# Mutations at the interface of a nanobody with a CopG domain protein

## The starting design

The starting design is a 117-residue nanobody (VHH) that sits along a helical stretch of a bacterial ribbon-helix-helix CopG domain-containing protein and also reaches its N-terminal segment.

Target: MAKRKEDTPWVDVDPTRKIGINVPMPAPLMKKLDYLIEHKAIRSKSSFIRDMVEKAADEEIANLWRLHEAVIAYESRKRR

Starting nanobody: EVQLVESGGGLVQPGGSLRLSCVGSGRTFRGSMVGWYRQAPGQEPEFLARILTSTVIEYADSVKGRFTISRDLAKSTVYLQMDYLKPEDTAVYYCNALSFSGSAPAWGQGTQVTVSS

Backbone model:
Amino acid sequence: MAKRKEDTPWVDVDPTRKIGINVPMPAPLMKKLDYLIEHKAIRSKSSFIRDMVEKAADEEIANLWRLHEAVIAYESRKRR
Amino acid sequence: EVQLVESGGGLVQPGGSLRLSCVGSGRTFRGSMVGWYRQAPGQEPEFLARILTSTVIEYADSVKGRFTISRDLAKSTVYLQMDYLKPEDTAVYYCNALSFSGSAPAWGQGTQVTVSS
Repeated sequence: MAKRKEDTPWVDVDPTRKIGINVPMPAPLMKKLDYLIEHKAIRSKSSFIRDMVEKAADEEIANLWRLHEAVIAYESRKRR
Repeated sequence: EVQLVESGGGLVQPGGSLRLSCVGSGRTFRGSMVGWYRQAPGQEPEFLARILTSTVIEYADSVKGRFTISRDLAKSTVYLQMDYLKPEDTAVYYCNALSFSGSAPAWGQGTQVTVSS
């Protein structure tokens, strides 16, 4: 089976499709989330978790690409 | 191999707006980081913005709040919306595209933007 080459494989995935994972969390963290909901700082645990994980994932992706660009820029200057 | 064509440059009055387009071809364009740069005569090239996906975007501090980068994957086009233009924005604007497996970015030919009354 040939491997499909994709640099950004998430862009063609249906954004309304949800896939669950089971992530047990420490009880004190869950109490913090309860506290934030009680004080109306966040709407729900699930939306907050999705938002934070997406932010973190996007930053890590950006870091990977910054490194890639830096390596290419270095290699270009070295050849000069 | 990726080929890029910029368009949308021209003459505009201070305070005006322009939308630049970077149309890409080639099989890796959809997954490439696409950036916008500008160069005025006698100056070093300046990074403005880059986009990988709709949520992976970076702007230079000098243009935050005035320039907006966006991408239409179906049209193989990356846009730079430039608002509140100033005479110091006068330059040739270039786009580039770099794939993760690539060893060098591909560059467009540039499009002239002139902001003058």

Numbering is sequential along each chain and follows no antibody scheme. Target Trp65 lies at the centre of the site, against binder Met33, Leu52 and Phe100. Binder Phe100 also meets target Asp7, Leu64 and His68, while binder Leu98 rests on target His68, Glu69 and Ile72. Binder Arg30, Arg50 and Glu58 form salt bridges with target Asp12, Glu69 and Arg66, respectively.

All structures are predicted, and every outcome comes from comparing computed interfaces, not from measurement. Each variant is judged against the parent sequence, the best design up to that point.

## Gly31→Leu/Leu98→Ile/Ala104→Gly

With Gly31→Leu/Leu98→Ile/Ala104→Gly, the modelled interface deteriorates. In the parent sequence, Gly31 grazes target Asp7, Thr8 and Trp65, and Ala104 grazes target Ile72. Leucine may crowd position 31, or β-branched isoleucine may fit the target helix less well than Leu98, but the variant cannot be placed reliably enough to tell.

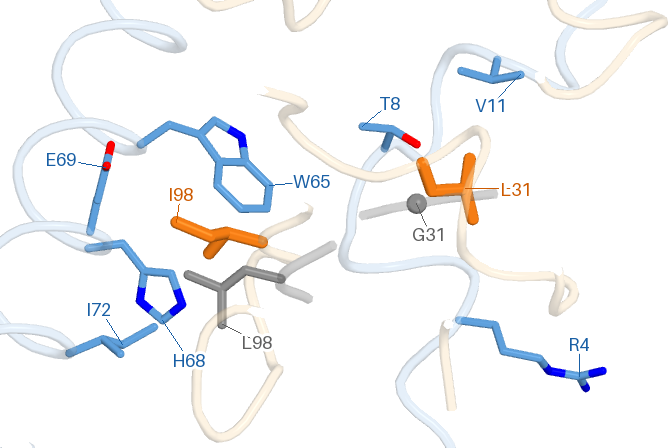
Leu98→Ile and Gly31→Leu near target Thr8, Trp65, His68 and Ile72, with old side chains in gray, new ones in orange and target residues in blue. Here and below, any dashes link polar atoms that lie close in one sampled model; the discussion ignores those that don't recur across predictions.

## Arg30→Tyr/Ser32→Leu/Leu98→Val

Arg30→Tyr/Ser32→Leu/Leu98→Val is predicted to be deleterious, and its pose is uncertain. Neutral tyrosine cannot reproduce the salt bridge to target Asp12, leucine adds bulk where Ser32 skims target Trp65, and valine has less reach than Leu98. Any of these could contribute.

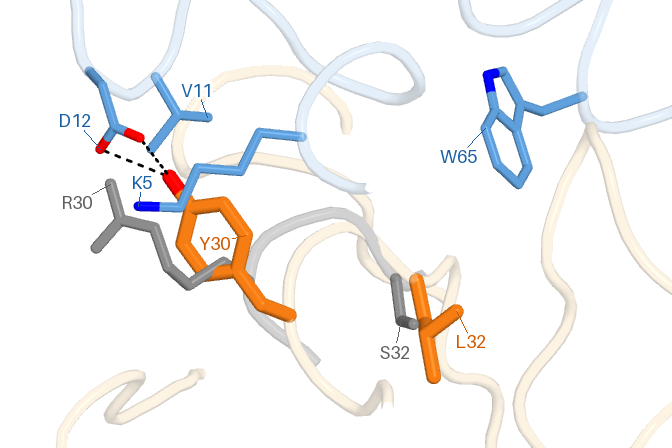
Arg30→Tyr and Ser32→Leu with target Lys5, Val11, Asp12 and Trp65.

## Gly31→Arg/Leu52→Gly/Thr55→Arg

The modelled interface deteriorates under Gly31→Arg/Leu52→Gly/Thr55→Arg. Glycine removes the Leu52 side chain that lies against target Thr8, Trp10 and Trp65, and Thr55, a hydrogen-bond partner of target Asp58, is replaced. No dependable pose emerges, which suggests that the new arginines do not compensate despite nearby acidic residues.

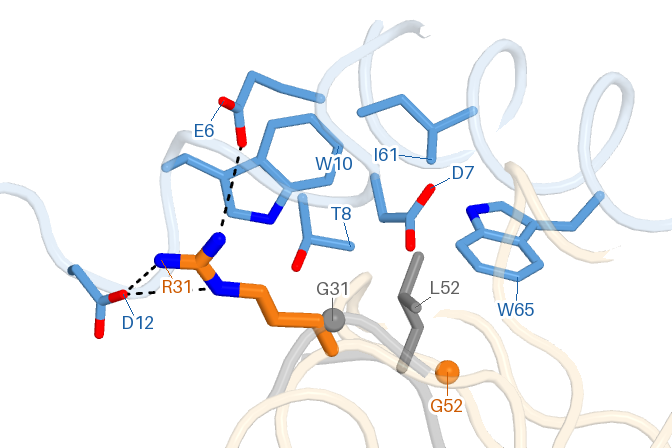
Gly31→Arg and Leu52→Gly with target Asp7, Thr8, Trp10 and Trp65.

## Gly31→Leu/Ser103→Ile/Pro105→Leu

The predicted effect of Gly31→Leu/Ser103→Ile/Pro105→Leu is deleterious. Binder Gly31 and Ser103 make only glancing contacts beforehand, and Pro105 has no consistent partner. The variant's placement is unresolved, so contacts do not explain the result, although replacing glycine and proline may alter loop shape.

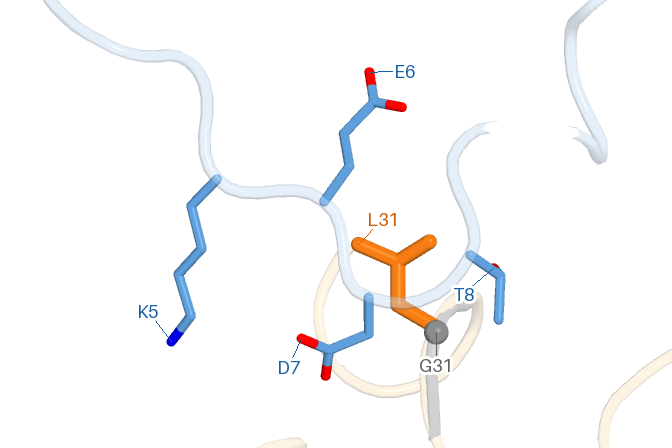
Gly31→Leu, superimposed on the parent pose, with target Lys5, Glu6, Asp7 and Thr8.

## Met33→Val/Ser99→Asp/Phe100→Tyr

Met33→Val/Ser99→Asp/Phe100→Tyr causes the modelled interface to deteriorate and leaves no reliable pose. Binder Met33 and Phe100 both lie against target Trp65 in the parent sequence, so a shorter valine and an added hydroxyl may disturb this hydrophobic cluster. Aspartate at position 99, where the parent makes a backbone hydrogen bond with target His68, may also be repelled by target Asp7.

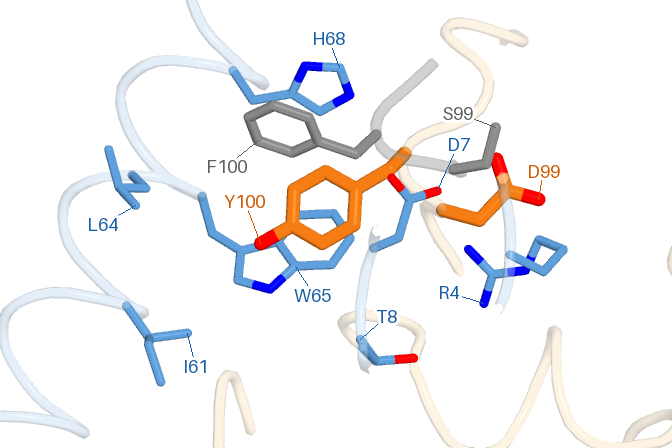
Phe100→Tyr and Ser99→Asp with target Asp7, Leu64, Trp65 and His68.

## Thr53→Ala/Ser54→Arg/Ser103→Thr

With Thr53→Ala/Ser54→Arg/Ser103→Thr, the modelled interface improves, and this variant becomes the parent sequence. Binder Ser54 has no consistent partner, whereas Arg54 forms a salt bridge with target Glu54. Position 53 moves from target Thr8, Trp10 and Val11 to Asp58. Binder Leu52 likewise leaves target Thr8 and Trp10 for Ala62 and a backbone hydrogen bond with Trp65, while binder Val56 loses target Ile61.

Binder Thr103, like serine before it, only brushes target Ile72. The gain therefore probably reflects CDR2 settling onto the acidic part of the helix, although no mutation is isolated.

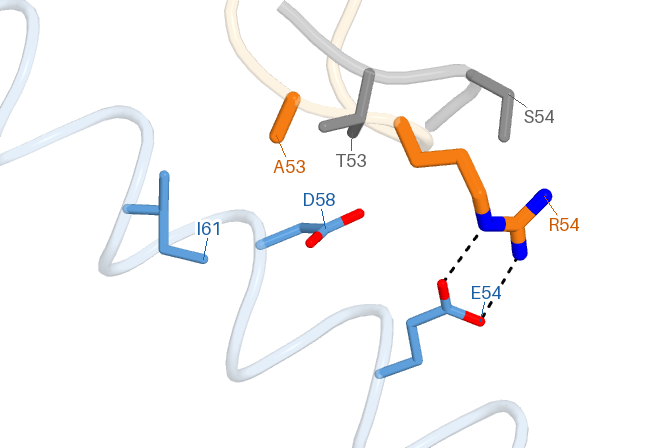
Thr53→Ala and Ser54→Arg with target Glu54, Asp58 and Ile61, the old binder superimposed on the new pose.

## Ser32→Asn

Ser32→Asn alone is predicted to be beneficial and is carried forward. Where serine scarcely reaches target Trp65, asparagine lies against both Trp65 and Asp7 and hydrogen-bonds to the latter. Its longer side chain and amide donor appear well suited to spanning the target's helix and N-terminal loop. Relative to the parent sequence, backbone hydrogen bonds are also gained from binder Arg54 to target Asp58 and from binder Phe100 to target Asp7.

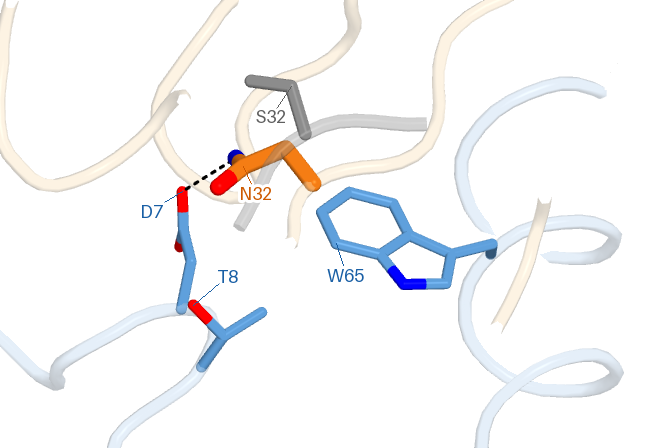
Ser32→Asn with target Asp7, Thr8 and Trp65.

## Gly31→Arg/Arg50→Met/Leu98→Phe

The modelled interface deteriorates sharply with Gly31→Arg/Arg50→Met/Leu98→Phe, and the pose becomes uncertain. Methionine removes a like charge near target Arg66 but also forfeits the salt bridge to target Glu69. Phenylalanine may be too large for the Leu98 site among target Trp65, His68, Glu69 and Ile72, and arginine may crowd the spot where Gly31 skims target Thr8 and Val11.

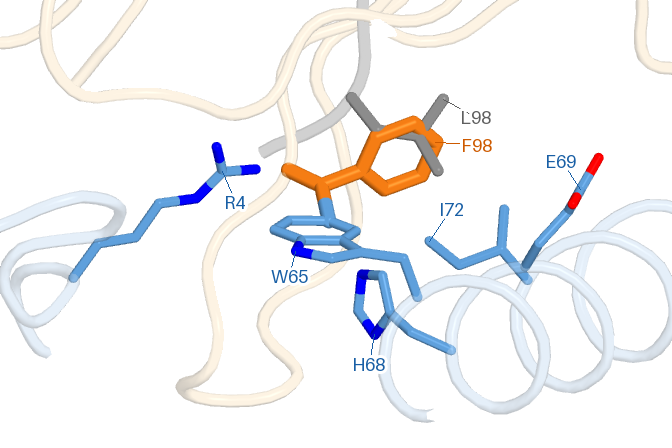
Leu98→Phe with target Trp65, His68, Glu69 and Ile72.

## Ser101→Ile

Ser101→Ile is predicted to be strongly deleterious. Serine hydrogen-bonds to target Arg4, whereas isoleucine rests against target Asp7 and makes a backbone hydrogen bond there. The backbone bond between binder Arg54 and target Asp58 also disappears. A hydrophobic side chain plausibly suits this charged loop less well than a small hydroxyl, though the contacts only partly explain so large an effect.

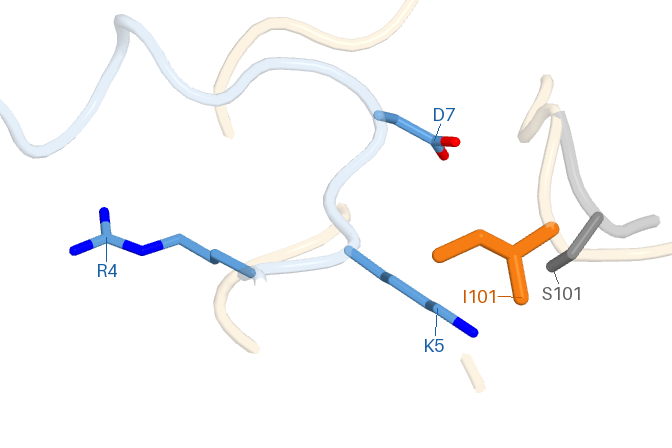
Ser101→Ile with target Arg4, Lys5 and Asp7.

## Thr28→Ser/Asn32→Gly/Ala53→Thr

Thr28→Ser/Asn32→Gly/Ala53→Thr brings a large deterioration of the modelled interface. Binder Ser28 keeps the contact with target Asp7, and Thr53 adds target Ile61 and Ala62 to Asp58. Binder Gly32, however, loses the hydrogen bond to target Asp7 and only grazes Thr8 and Trp65. Hydrogen bonds from binder Arg54, Ser99 and Gly102 to target Asp58, Asp7 and His68, respectively, also vanish. Given its earlier isolated benefit, losing Asn32 is a likely contributor.

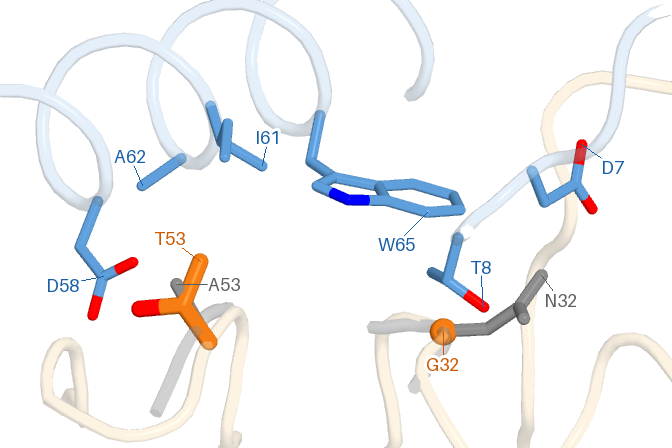
Ala53→Thr and Asn32→Gly with target Asp7, Asp58, Ile61, Ala62 and Trp65.

## Thr28→Tyr/Val56→Arg/Phe100→Ile

A strongly deleterious effect is predicted for Thr28→Tyr/Val56→Arg/Phe100→Ile. Isoleucine removes the ring that lies against target Asp7, Leu64, Trp65 and His68. Much larger residues replace binder Thr28, beside target Asp7, and binder Val56, against target Asp58, Glu59 and Ala62. Lost packing and crowding are both plausible, but no trustworthy pose is available to confirm either.

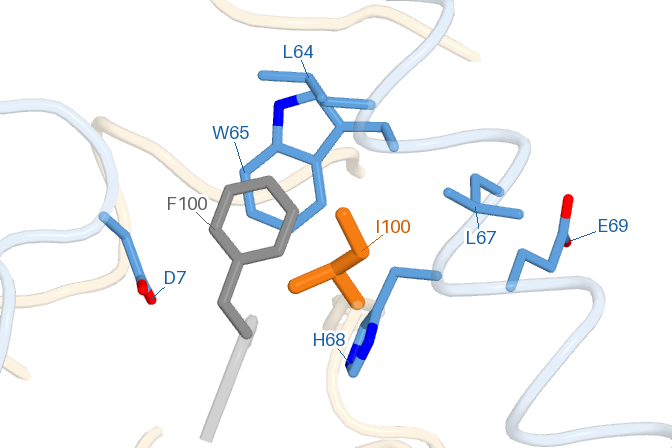
Phe100→Ile, superimposed on the parent pose, with target Asp7, Leu64, Trp65 and His68.

## Gly31→Arg/Glu58→Asp/Phe100→Leu

Under Gly31→Arg/Glu58→Asp/Phe100→Leu, the modelled interface deteriorates greatly and the binder's placement is unresolved. Aspartate keeps the charge of binder Glu58 but may be too short for its salt bridge to target Arg66. Leucine is hydrophobic but lacks the flat face that Phe100 offers target Trp65 and His68, and position 31 again gains bulk.

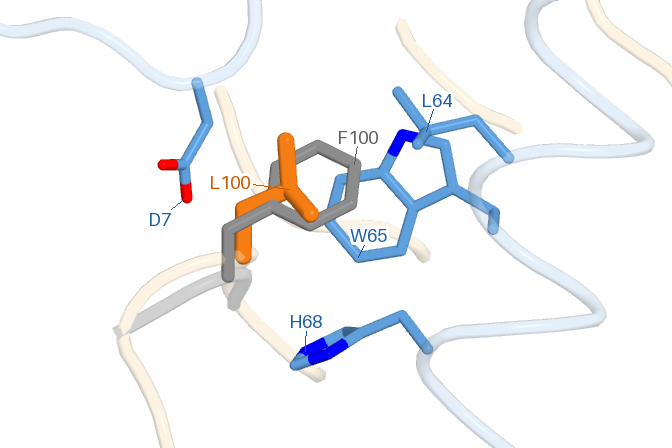
Phe100→Leu with target Asp7, Leu64, Trp65 and His68.

## Gly102→Ser

Gly102→Ser is predicted to be neutral, and the parent sequence is retained. Both residues make a backbone hydrogen bond with target His68, and the added hydroxyl finds no new partner, which probably explains the similar result.

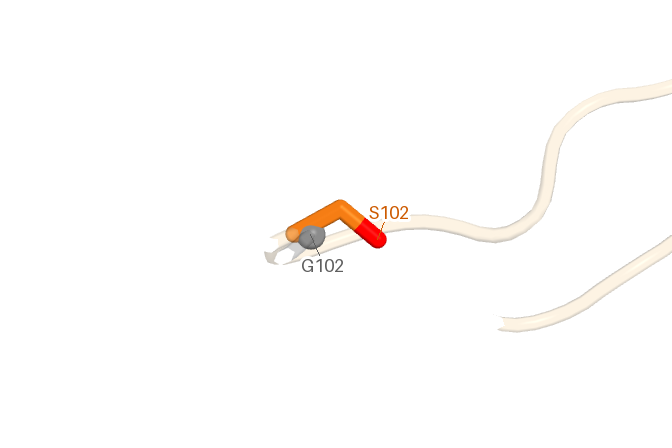
Gly102→Ser, with no target residue near enough to be drawn.

## Thr28→Asn/Gly102→Ser/Ala104→Val

The modelled interface improves with Thr28→Asn/Gly102→Ser/Ala104→Val, and all three mutations enter the parent sequence. Binder Thr28 simply rests on target Asp7, whereas Asn28 also hydrogen-bonds to its side chain and backbone. Binder Ser102 keeps the bond to target His68, and position 104 trades a marginal contact with target Ile72 for one with Arg79. Neighbouring binder Thr103 now lies against target Glu75 and hydrogen-bonds to Arg79.

These gains apparently outweigh a like-charge approach of binder Arg27 to target Arg4 and the lost backbone bond from binder Arg54 to target Asp58. Since Gly102→Ser alone is predicted to be neutral, the other two mutations are the likelier contributors, but their effects cannot be separated.

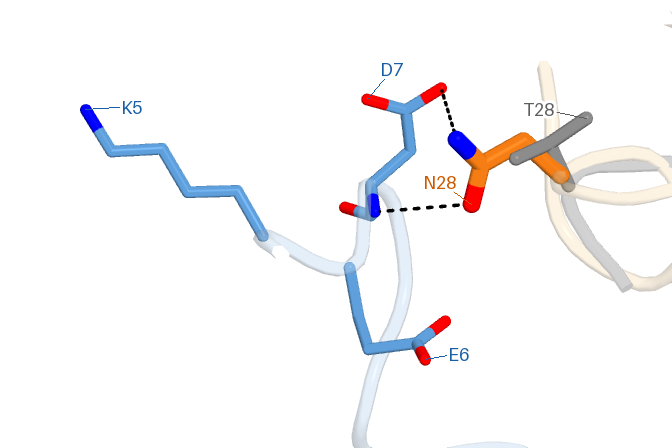
Thr28→Asn with target Lys5, Glu6 and Asp7.

## Leu98→Tyr/Phe100→Trp/Ser102→Asp

Leu98→Tyr/Phe100→Trp/Ser102→Asp is predicted to be deleterious. Binder Tyr98 and Trp100 keep the earlier packing and add hydrogen bonds to target Glu69 and the Asp7 backbone, respectively, while binder Arg27 gains a salt bridge with target Glu6. However, position 102 loses its backbone bond to target His68, binder Asn28 loses a bond to target Asp7, and binder Thr103 releases target Glu75 and Arg79. New bonds at the centre seem not to offset these losses around it.

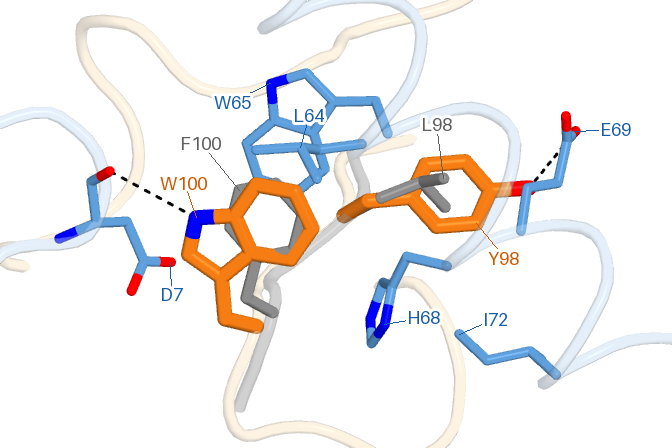
Phe100→Trp and Leu98→Tyr with target Asp7, Trp65, His68, Glu69 and Ile72.

## Glu58→Asn/Ser99→Arg/Phe100→Arg

With Glu58→Asn/Ser99→Arg/Phe100→Arg, the modelled interface deteriorates severely and no dependable pose remains. Asparagine cannot form the salt bridge to target Arg66. Binder Ser99, which hydrogen-bonds to target Asp7 and His68, and the adjacent Phe100 give way to two long cations, probably a poor match for target Leu64 and Trp65.

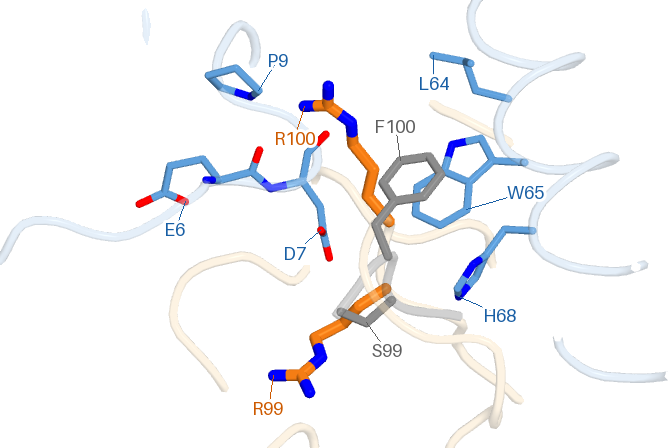
Phe100→Arg and Ser99→Arg, superimposed on the parent pose, with target Asp7, Leu64, Trp65 and His68.

## The final design

The best design carries Thr28→Asn/Ser32→Asn/Thr53→Ala/Ser54→Arg/Gly102→Ser/Ser103→Thr/Ala104→Val. Its interface is modelled with confidence and improves greatly on that of the starting design.

Final nanobody: EVQLVESGGGLVQPGGSLRLSCVGSGRNFRGNMVGWYRQAPGQEPEFLARILARTVIEYADSVKGRFTISRDLAKSTVYLQMDYLKPEDTAVYYCNALSFSSTVPAWGQGTQVTVSS

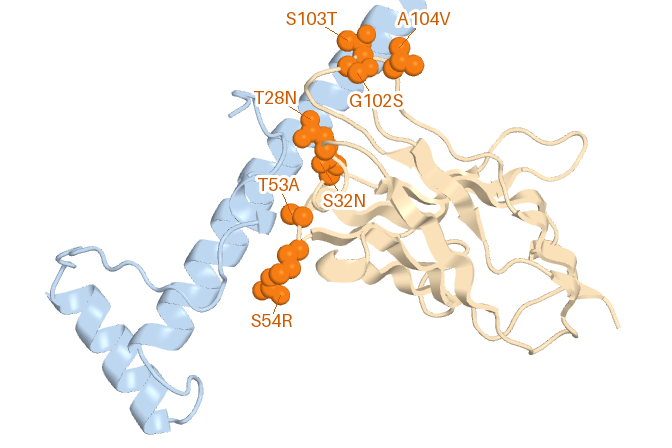
The final complex, with the target in pale blue, the binder in pale orange and side chains that differ from the start as orange spheres.

## What the predictions favor

The predictions favor a hydrophobic centre of binder Met33, Leu98 and Phe100 around target Trp65, bordered by small, neutral hydrogen-bonding residues. Binder Asn28, Asn32 and Ser99 all engage target Asp7, and Thr103 reaches target Arg79 at the far end. Single mutations give the clearest support to asparagine at position 32 and to serine over isoleucine at 101.

Along the helix, the favored CDR2 places nonpolar Leu52, Ala53 and Val56 against the target surface around Asp58 and Ala62, with binder Thr55 hydrogen-bonding to that aspartate. Complementary charges complete the site: binder Arg30, Arg50, Arg54 and Glu58 pair with target Asp12, Glu69, Glu54 and Arg66, respectively.

The predictions disfavor every variant that enlarges binder Gly31, replaces Leu98 or Phe100, or alters a salt-bridging residue. Those changes always accompany other mutations, so their individual costs are unknown, but the pattern favors preserving the centre and adding matched polar or charged contacts at its edges.